User: The target is an HPr family phosphotransferase system protein from Alphaproteobacteria.

Target sequence: MSRGDAGQCDAAQSDAAESGAARSDAARSDAARSDAAAVLRRDLRIVNRKGLHARASARFVETVERFEAVATVSKDGMRVDGRSIMGLLMLAASHGSVIEVETRGPEAPALLKALAELVGDMFGEGG

Starting nanobody, numbered sequentially like the target: QVQLVETGGGLVQAGGSLRLSCATSGFTVRDYINGWYRQAPGKERELVASIDDDGIIDYADSVKGRFTISRDNAKNTISLEMNSLKPDDTAVYYCNIQSSRSPDLNNWGQGTQVTVSS

Backbone model:
């Protein structure tokens, strides 16, 4: 599991995370990369007319940022970071599409439920 | 004011069973996301099972089919039935309450030790 991010070699001794706040994010990311990481998964159907477009993606990212957890979103074999508006846009998840959302971290259950509610509420778009 | 107290931990042989219980006060368990987490020495705390306020249950892949989370709303308790225990299940187990509407609401118990001998 070596990889470079100025020492991004993981199993080959990953670089130290940032200070205390980074511990919450970096530690969860490292755990998610290791075997036995506890990840919650749920398929969410896109129900708003415009799908996962720019405003919906921004709402998704804003929701993820409220919790002590991280999300990864997948569609058709493409996996993207739930904090990346550009990544979410690249999924091209239109109305009726199904995305798989994975959450991990201390508030993974709360985040997963919040995202399921956001998606089910049409990202607040009324249709 | 909010208290979560885990009981039921102990030493058990591999293949054995334990039932953990979490008594709660200050919260109505039905209204929240209830979870069990575990932490082995030197490892991060990991989710084991959760049950949300709509009754939707999620399990970590490593415990599916062996562990069962349940909630007794009348007693305001959360339980974890653990069967077919393995040495890898050895950890401190924590009860937890969260909310999808209040991200800052994240309350933990003190933990109970589960040790599975080979």
């Amino acid at each position: 599991m070596s990889r470079g991010d100025a020492g991004q070699c993981d199993a080959a001794q990953s670089d130290a995370a940032e200070s205390g706040a980074a511990r919450s994010d970096a530690a969860r990311s490292d755990a998610a990369r290791s075997d036995a990481a506890a990840v919650l998964r749920r398929d969410l159907r896109i129900v708003n007319r415009k799908g996962l477009h720019a405003r919906a993606s921004a709402r998704f990212v804003e929701t993820v940022e409220r919790f002590e957890a991280v999300a990864t979103v997948s569609k058709d074999g493409m996996r993207v970071d739930g904090r990346s508006i550009m990544g979410l846009l690249m999924l091209a998840a239109s109305h009726g599409s199904v995305i798989e959302v994975e959450t991990r971290g201390p508030e993974a259950p709360a985040l997963l439920k919040a995202l399921a509610e956001l998606v089910g509420d049409m990202f607040g778009e009324g249709g | 004011q909010v208290q979560l107290v885990e009981t039921g931990g102990g030493l058990v042989q591999a293949g054995g069973s334990l039932r953990l219980s979490c008594a709660t006060s200050g919260f109505t368990v039905r209204d929240y996301i209830n979870g069990w987490y575990r932490q082995a020495p030197g490892k991060e705390r990991e989710l084991v099972a959760s049950i949300d306020d709509d009754g939707i249950i999620d399990y970590a892949d490593s415990v599916k089919g062996r562990f069962t989370i349940s909630r007794d709303n009348a007693k305001n308790t959360i339980s974890l039935e653990m069967n077919s225990l393995k040495p890898d299940d050895t950890a401190v187990y924590y009860c937890n309450i969260q909310s999808s509407r209040s991200p800052d609401l994240n309350n933990w118990g003190q933990g109970t030790q589960v040790t599975v001998s080979s």

Reply: Every structure and binding effect here is a computer prediction, not a measurement.

User: What does D52N + Q98R do to the nanobody?

Reply: Predicted affinity falls sharply, and no reliable pose emerges. In the starting design, Asp52 in CDR2 forms a salt bridge with the target's Lys113, while Gln98 in CDR3 hydrogen-bonds to the backbone of target Pro106 and Ala110. Lost charge or arginine's extra bulk could be responsible.

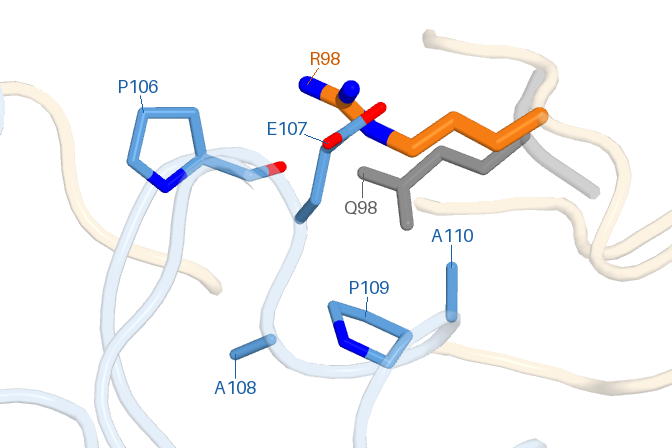
Q98R overlaid on the earlier pose by target Pro106 to Ala110, with the old side chain gray, the new one orange and the target blue. Only one of the repeated predictions is pictured each time, with dashes for its possible hydrogen bonds; only those that persist from model to model count as bonds in the text.

User: What about D52G + I56R + P103T?

Reply: The calculation strongly disfavors it and cannot place it with confidence. Glycine removes the acid facing target Lys113, arginine adds positive charge near target Arg42, and threonine replaces a CDR3 proline resting against target Arg66 and Phe67. Their effects cannot be separated.

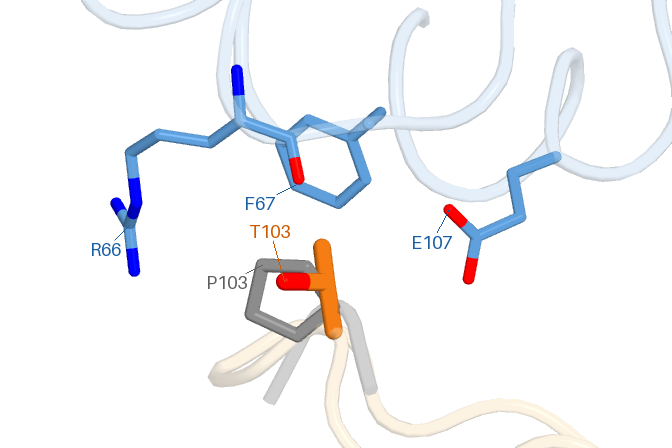
P103T overlaid on the earlier pose near target Arg66, Phe67 and Glu107.

User: And D54Y + P103F?

Reply: This comes out far behind in the prediction, without a dependable pose. The binder's Asp54 also pairs with target Lys113, which tyrosine cannot do ionically, and phenylalanine may be too large for proline's place.

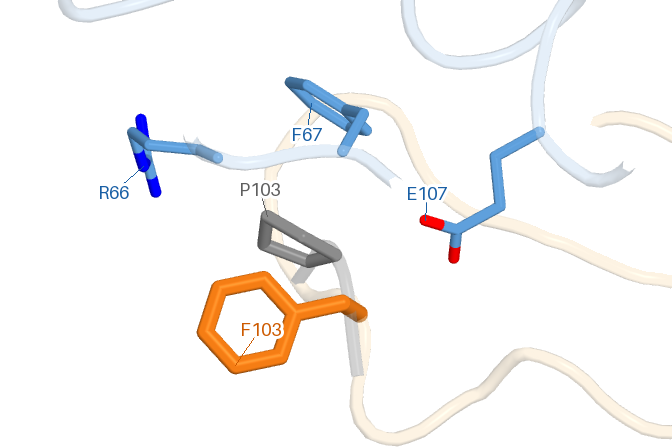
P103F overlaid on the earlier pose near target Arg66, Phe67 and Glu107.

User: How does S50I + N106R fare?

Reply: It scores about level, so the starting design remains the current lead. Isoleucine touches target Pro109 as serine does, and the binder's new Arg106 forms salt bridges with target Glu68 and Glu107. However, the pose moves and framework Asp61 and CDR2 Asp58 lose their bridges to target Arg41 and Arg42, perhaps cancelling the gain.

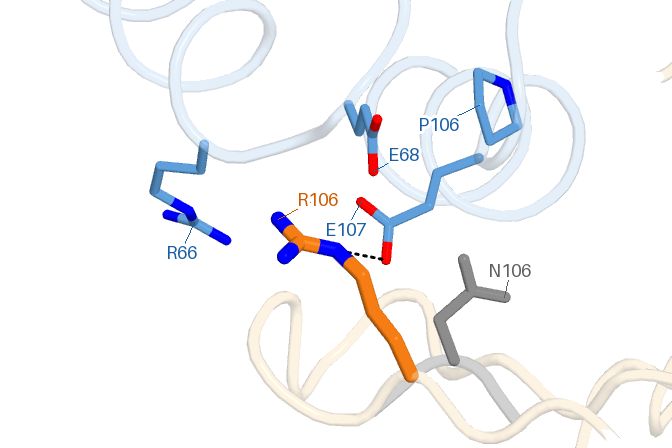
N106R beside target Glu68 and Glu107.

User: What happens with D52H + D54N?

Reply: It is expected to be a much weaker binder, with no trustworthy pose. Both replacements remove acids that pair with target Lys113, suggesting that polarity alone cannot stand in for their charge.

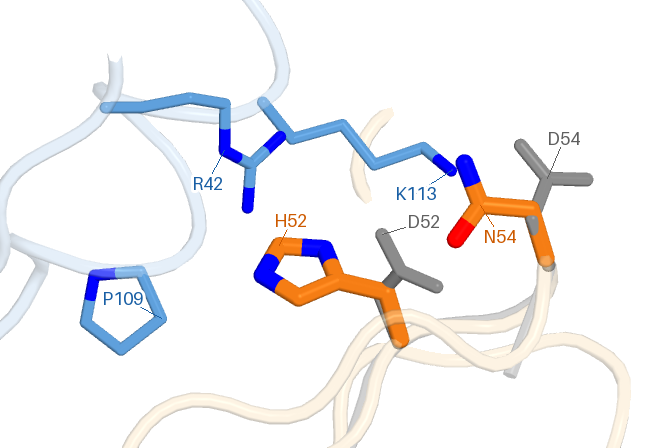
D52H + D54N overlaid on the earlier pose near target Arg42, Pro109 and Lys113.

User: And R101K + S102N, in CDR3?

Reply: Predicted affinity rises, making this the current lead. The binder's Arg101 only grazes target Arg66, whereas Lys101 hydrogen-bonds to it through its own backbone and forms a salt bridge with target Glu117. In the adjusted pose, binder Asn106 also gains a hydrogen bond to target Glu107. These links plausibly explain the gain, though Asn102, with no lasting contact, could help indirectly.

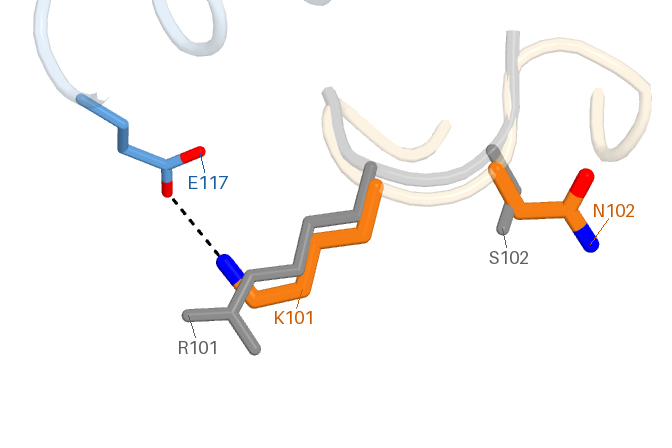
R101K + S102N near target Glu117, with the old binder overlaid on the new pose.

User: What does Q98L + K101T + P103E do from there?

Reply: It scores far below the current lead and has no convincing pose. Leucine's side chain cannot hydrogen-bond to the target backbone, threonine cannot form the salt bridge to target Glu117, and glutamate brings charge beside target Phe67. Any of these could hurt.

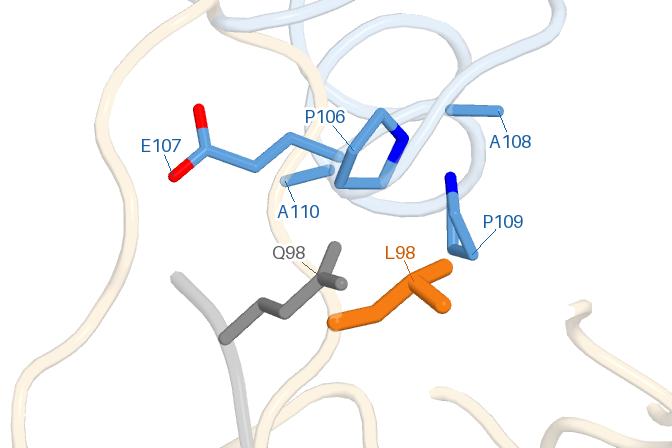
Q98L overlaid on the earlier pose by target Pro106 to Ala110.

User: What about S50T + S100H?

Reply: The prediction is essentially unchanged, and the current lead stays. Threonine keeps the contact with target Pro109. Histidine retains serine's hydrogen bond to target Glu117 and also reaches Ala110, but the binder's Lys101 loses its bridge to Glu117, possibly an even trade.

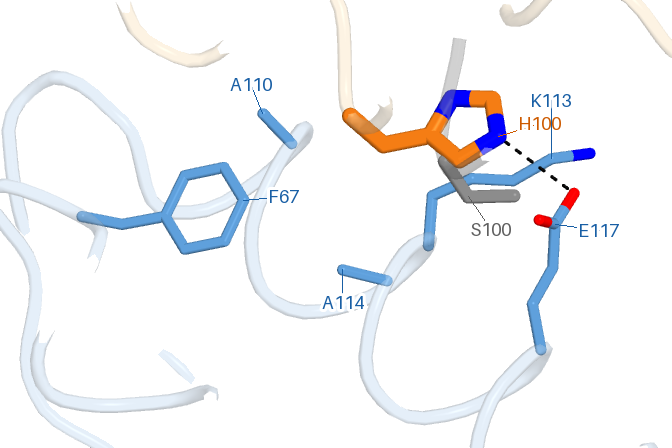
S100H among target Ala110, Lys113, Ala114 and Glu117.

User: And I33G + S50A + D54W?

Reply: It is heavily disfavored by the calculation, with no credible pose. Ile33 in CDR1 lies against target Pro109, Ala110 and Lys113, so glycine probably leaves a gap. Alanine trims another contact with Pro109, and tryptophan removes an acid from Lys113.

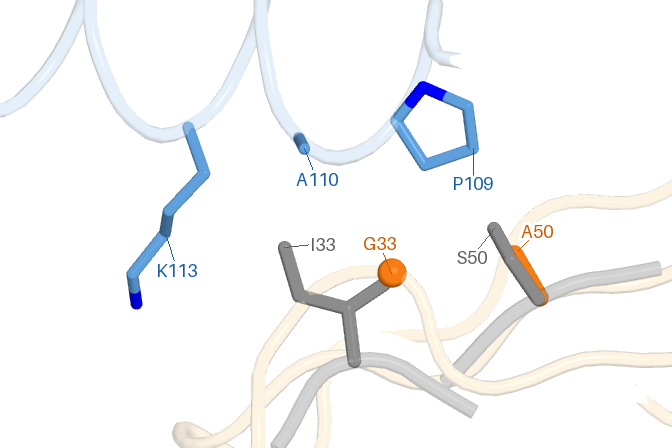
I33G + S50A overlaid on the earlier pose near target Pro109, Ala110 and Lys113.

User: How about D52R + I56E?

Reply: Predicted affinity falls steeply, and the pose is unresolved. Arginine puts a positive charge where aspartate pairs with target Lys113, likely causing repulsion. Glutamate might suit the target's nearby Arg42, but does not rescue the pair.

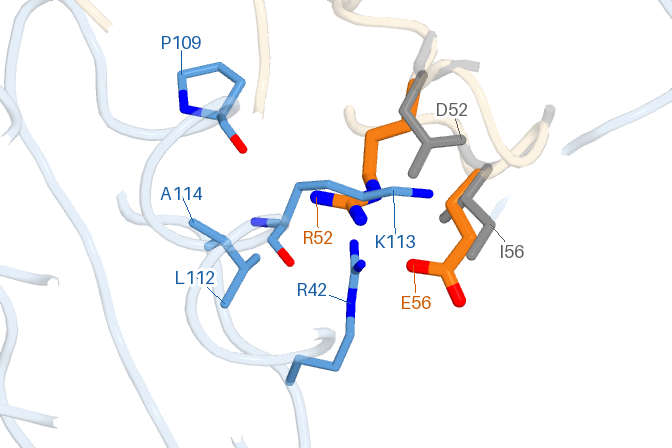
D52R + I56E overlaid on the earlier pose near target Arg42 and Lys113.

User: What comes of T28R + D58N?

Reply: It comes out ahead in the prediction and becomes the current lead. Position 28 in CDR1 has no stable target contact either way, while Asn58 still rests on target Leu40 but gives up aspartate's salt bridge to Arg42. The pose shifts, and the contacts do not explain the gain.

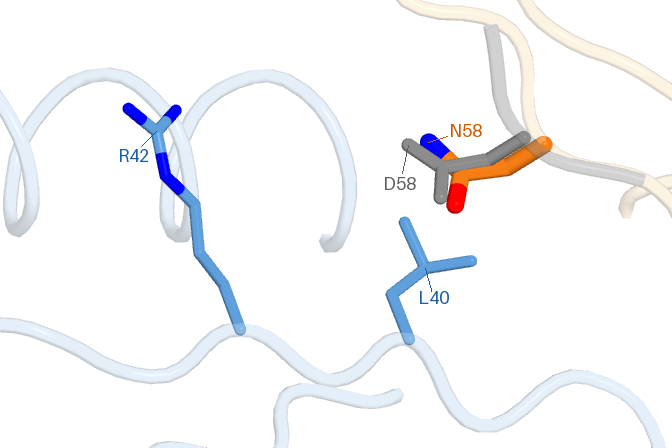
D58N beside target Leu40 and Arg42.

User: And S100V + P103A?

Reply: A much weaker binder is expected. Valine touches the target helix but lacks serine's hydroxyl for Glu117, and alanine keeps target Phe67 while losing Arg66. The binder's Lys101 and Asn106 lose their polar links too, suggesting that CDR3 is unseated as a whole.

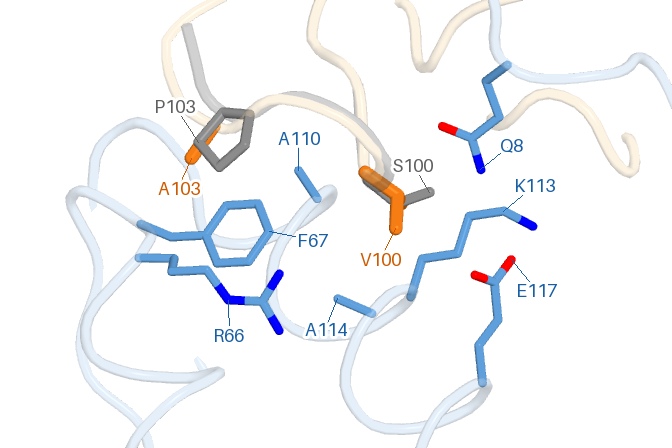
S100V + P103A near target Arg66, Phe67 and Glu117, with the old binder overlaid on the new pose.

User: What about S50A + P103D?

Reply: This scores well below the current lead. Alanine still meets target Pro109, but aspartate only brushes target Arg66 and Phe67, where proline sits snugly. That lost packing is a likely cause, and no salt bridge to Arg66 compensates.

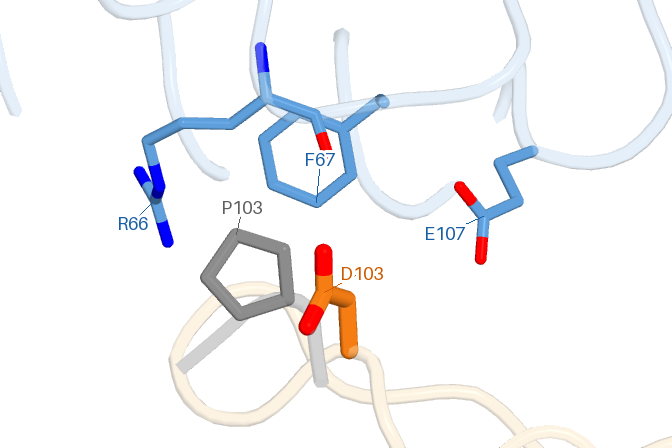
P103D near target Arg66, Phe67 and Glu107.

User: How does N34G + I56L + L105I do?

Reply: The calculation favors it, and all three replacements join the current lead. Binder positions 34 and 105 have no persistent target contact before or after, and Leu56 skims target Arg42 as isoleucine does. The pose moves, perhaps through altered loop shape, but the contacts offer no explanation.

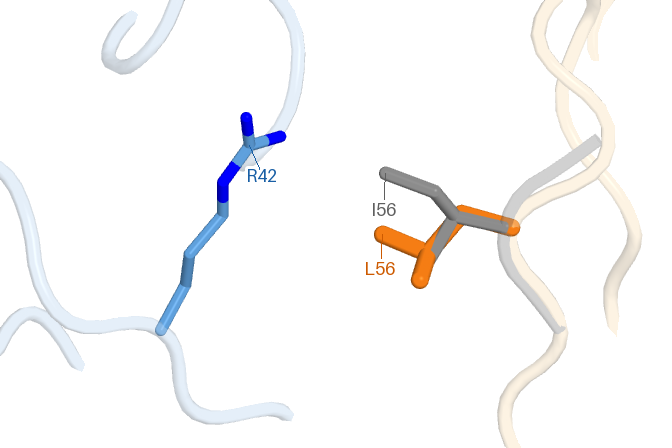
I56L near target Arg42, with the old binder overlaid on the new pose.

User: And S50V + P103Q?

Reply: It comes out behind in the prediction. Valine maintains the contact with target Pro109. Glutamine keeps proline's partners and adds a hydrogen bond to target Arg66, but the binder's Lys101 loses its backbone bond to that residue. Proline's rigid ring may help hold the loop in place.

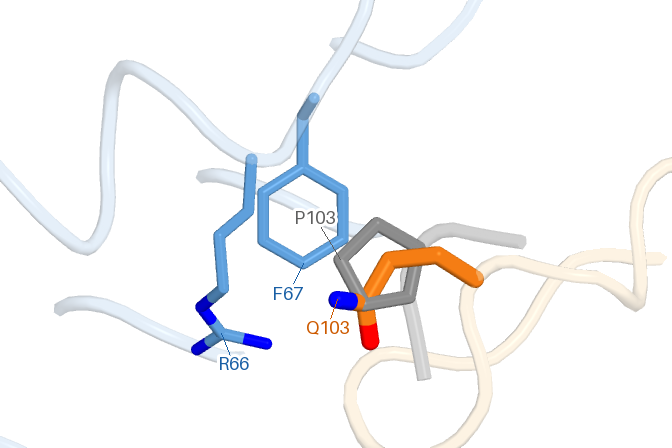
P103Q beside target Arg66 and Phe67.

User: What does D53P + N58D give?

Reply: Predicted affinity holds steady, so neither replacement is kept. In CDR2, proline exchanges a salt bridge with target Lys113 for simple packing, while aspartate restores the bridge to target Arg42. The changes may offset each other, or both may matter little.

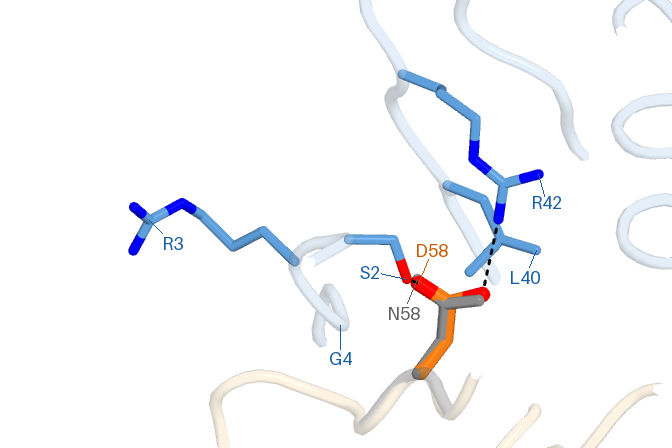
N58D near target Leu40 and Arg42, with the old binder overlaid on the new pose.

User: What about R28T + Q98G + N106S?

Reply: It scores far below the current lead. Glycine loses all of Gln98's contacts, including its hydrogen bonds to the backbone of target Pro106 and Ala110. Serine still hydrogen-bonds to target Glu107 but no longer packs against it, and binder position 28 stays out of contact. Losing glutamine seems the likeliest cause, though it is not isolated.

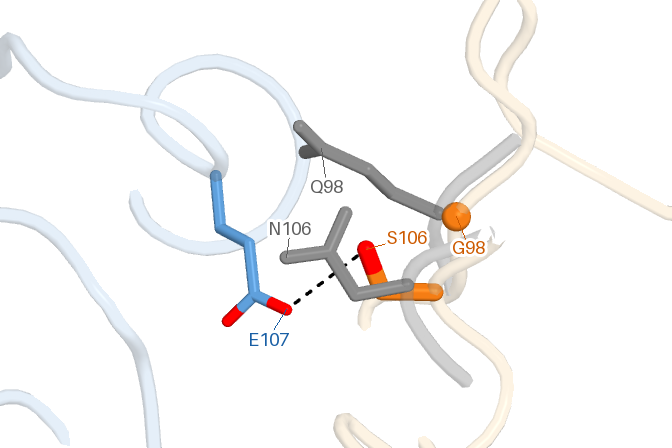
Q98G + N106S near target Glu107, with the old binder overlaid on the new pose.

User: And D52M + N106R?

Reply: This is expected to be a weaker binder. Methionine lies against target Pro109 and Lys113, but the salt bridge to Lys113 is gone, as is the one from binder Asp54. The binder's Arg106 again pairs with target Glu68 and Glu107, apparently too little to compensate.

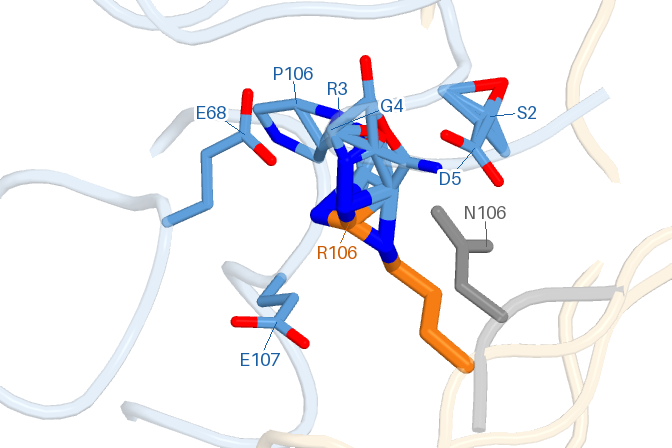
N106R near target Glu68 and Glu107.

User: Which design comes out best overall, and what does this target want?

Reply: The best carries T28R + N34G + I56L + D58N + R101K + S102N + L105I. It is predicted to bind far more strongly than the start, with moderate confidence in the modelled interface.

Final sequence: QVQLVETGGGLVQAGGSLRLSCATSGFRVRDYIGGWYRQAPGKERELVASIDDDGLINYADSVKGRFTISRDNAKNTISLEMNSLKPDDTAVYYCNIQSSKNPDINNWGQGTQVTVSS

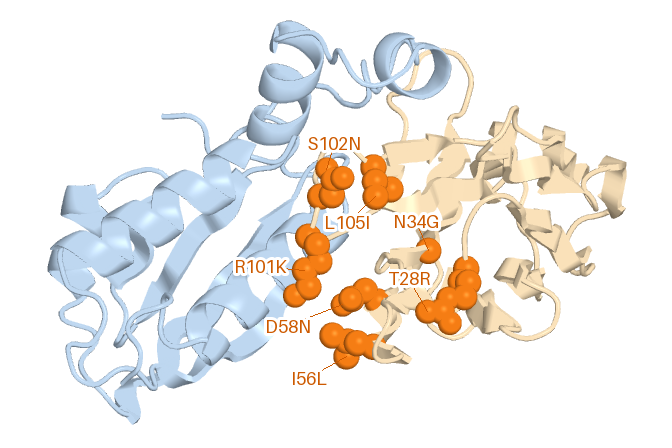
The final complex, with the target pale blue, the binder pale orange and side chains that differ from the start as orange spheres.

The predictions favor a binder built around the target helix running through Pro109 to Glu117. Binder Asp52, Asp53 and Asp54 surround its Lys113 with negative charge, although Asp53 gives way to proline without net loss in one round. Binder Ile33 and framework Leu47 supply hydrophobic cover for target Pro109, and position 50 beside it tolerates serine, threonine or isoleucine in the combinations tried. The target's salt bridge from Arg42 appears dispensable.

Framework Tyr37 and CDR3 Gln98 provide hydrogen bonds to the target backbone. The favored CDR3 also offers target Glu117 a hydrogen-bonding side chain at 100 and a lysine at 101, sets Pro103 against target Arg66 and Phe67, and bonds Asn106 to target Glu107.

The calculations argue against replacing the binder's Asp52, Asp54, Gln98 or Pro103: every variant doing so falls behind, though always with other replacements present. They also caution against adding a contact at the expense of existing ones, since new salt bridges from binder position 106 bring no net predicted gain in either pairing.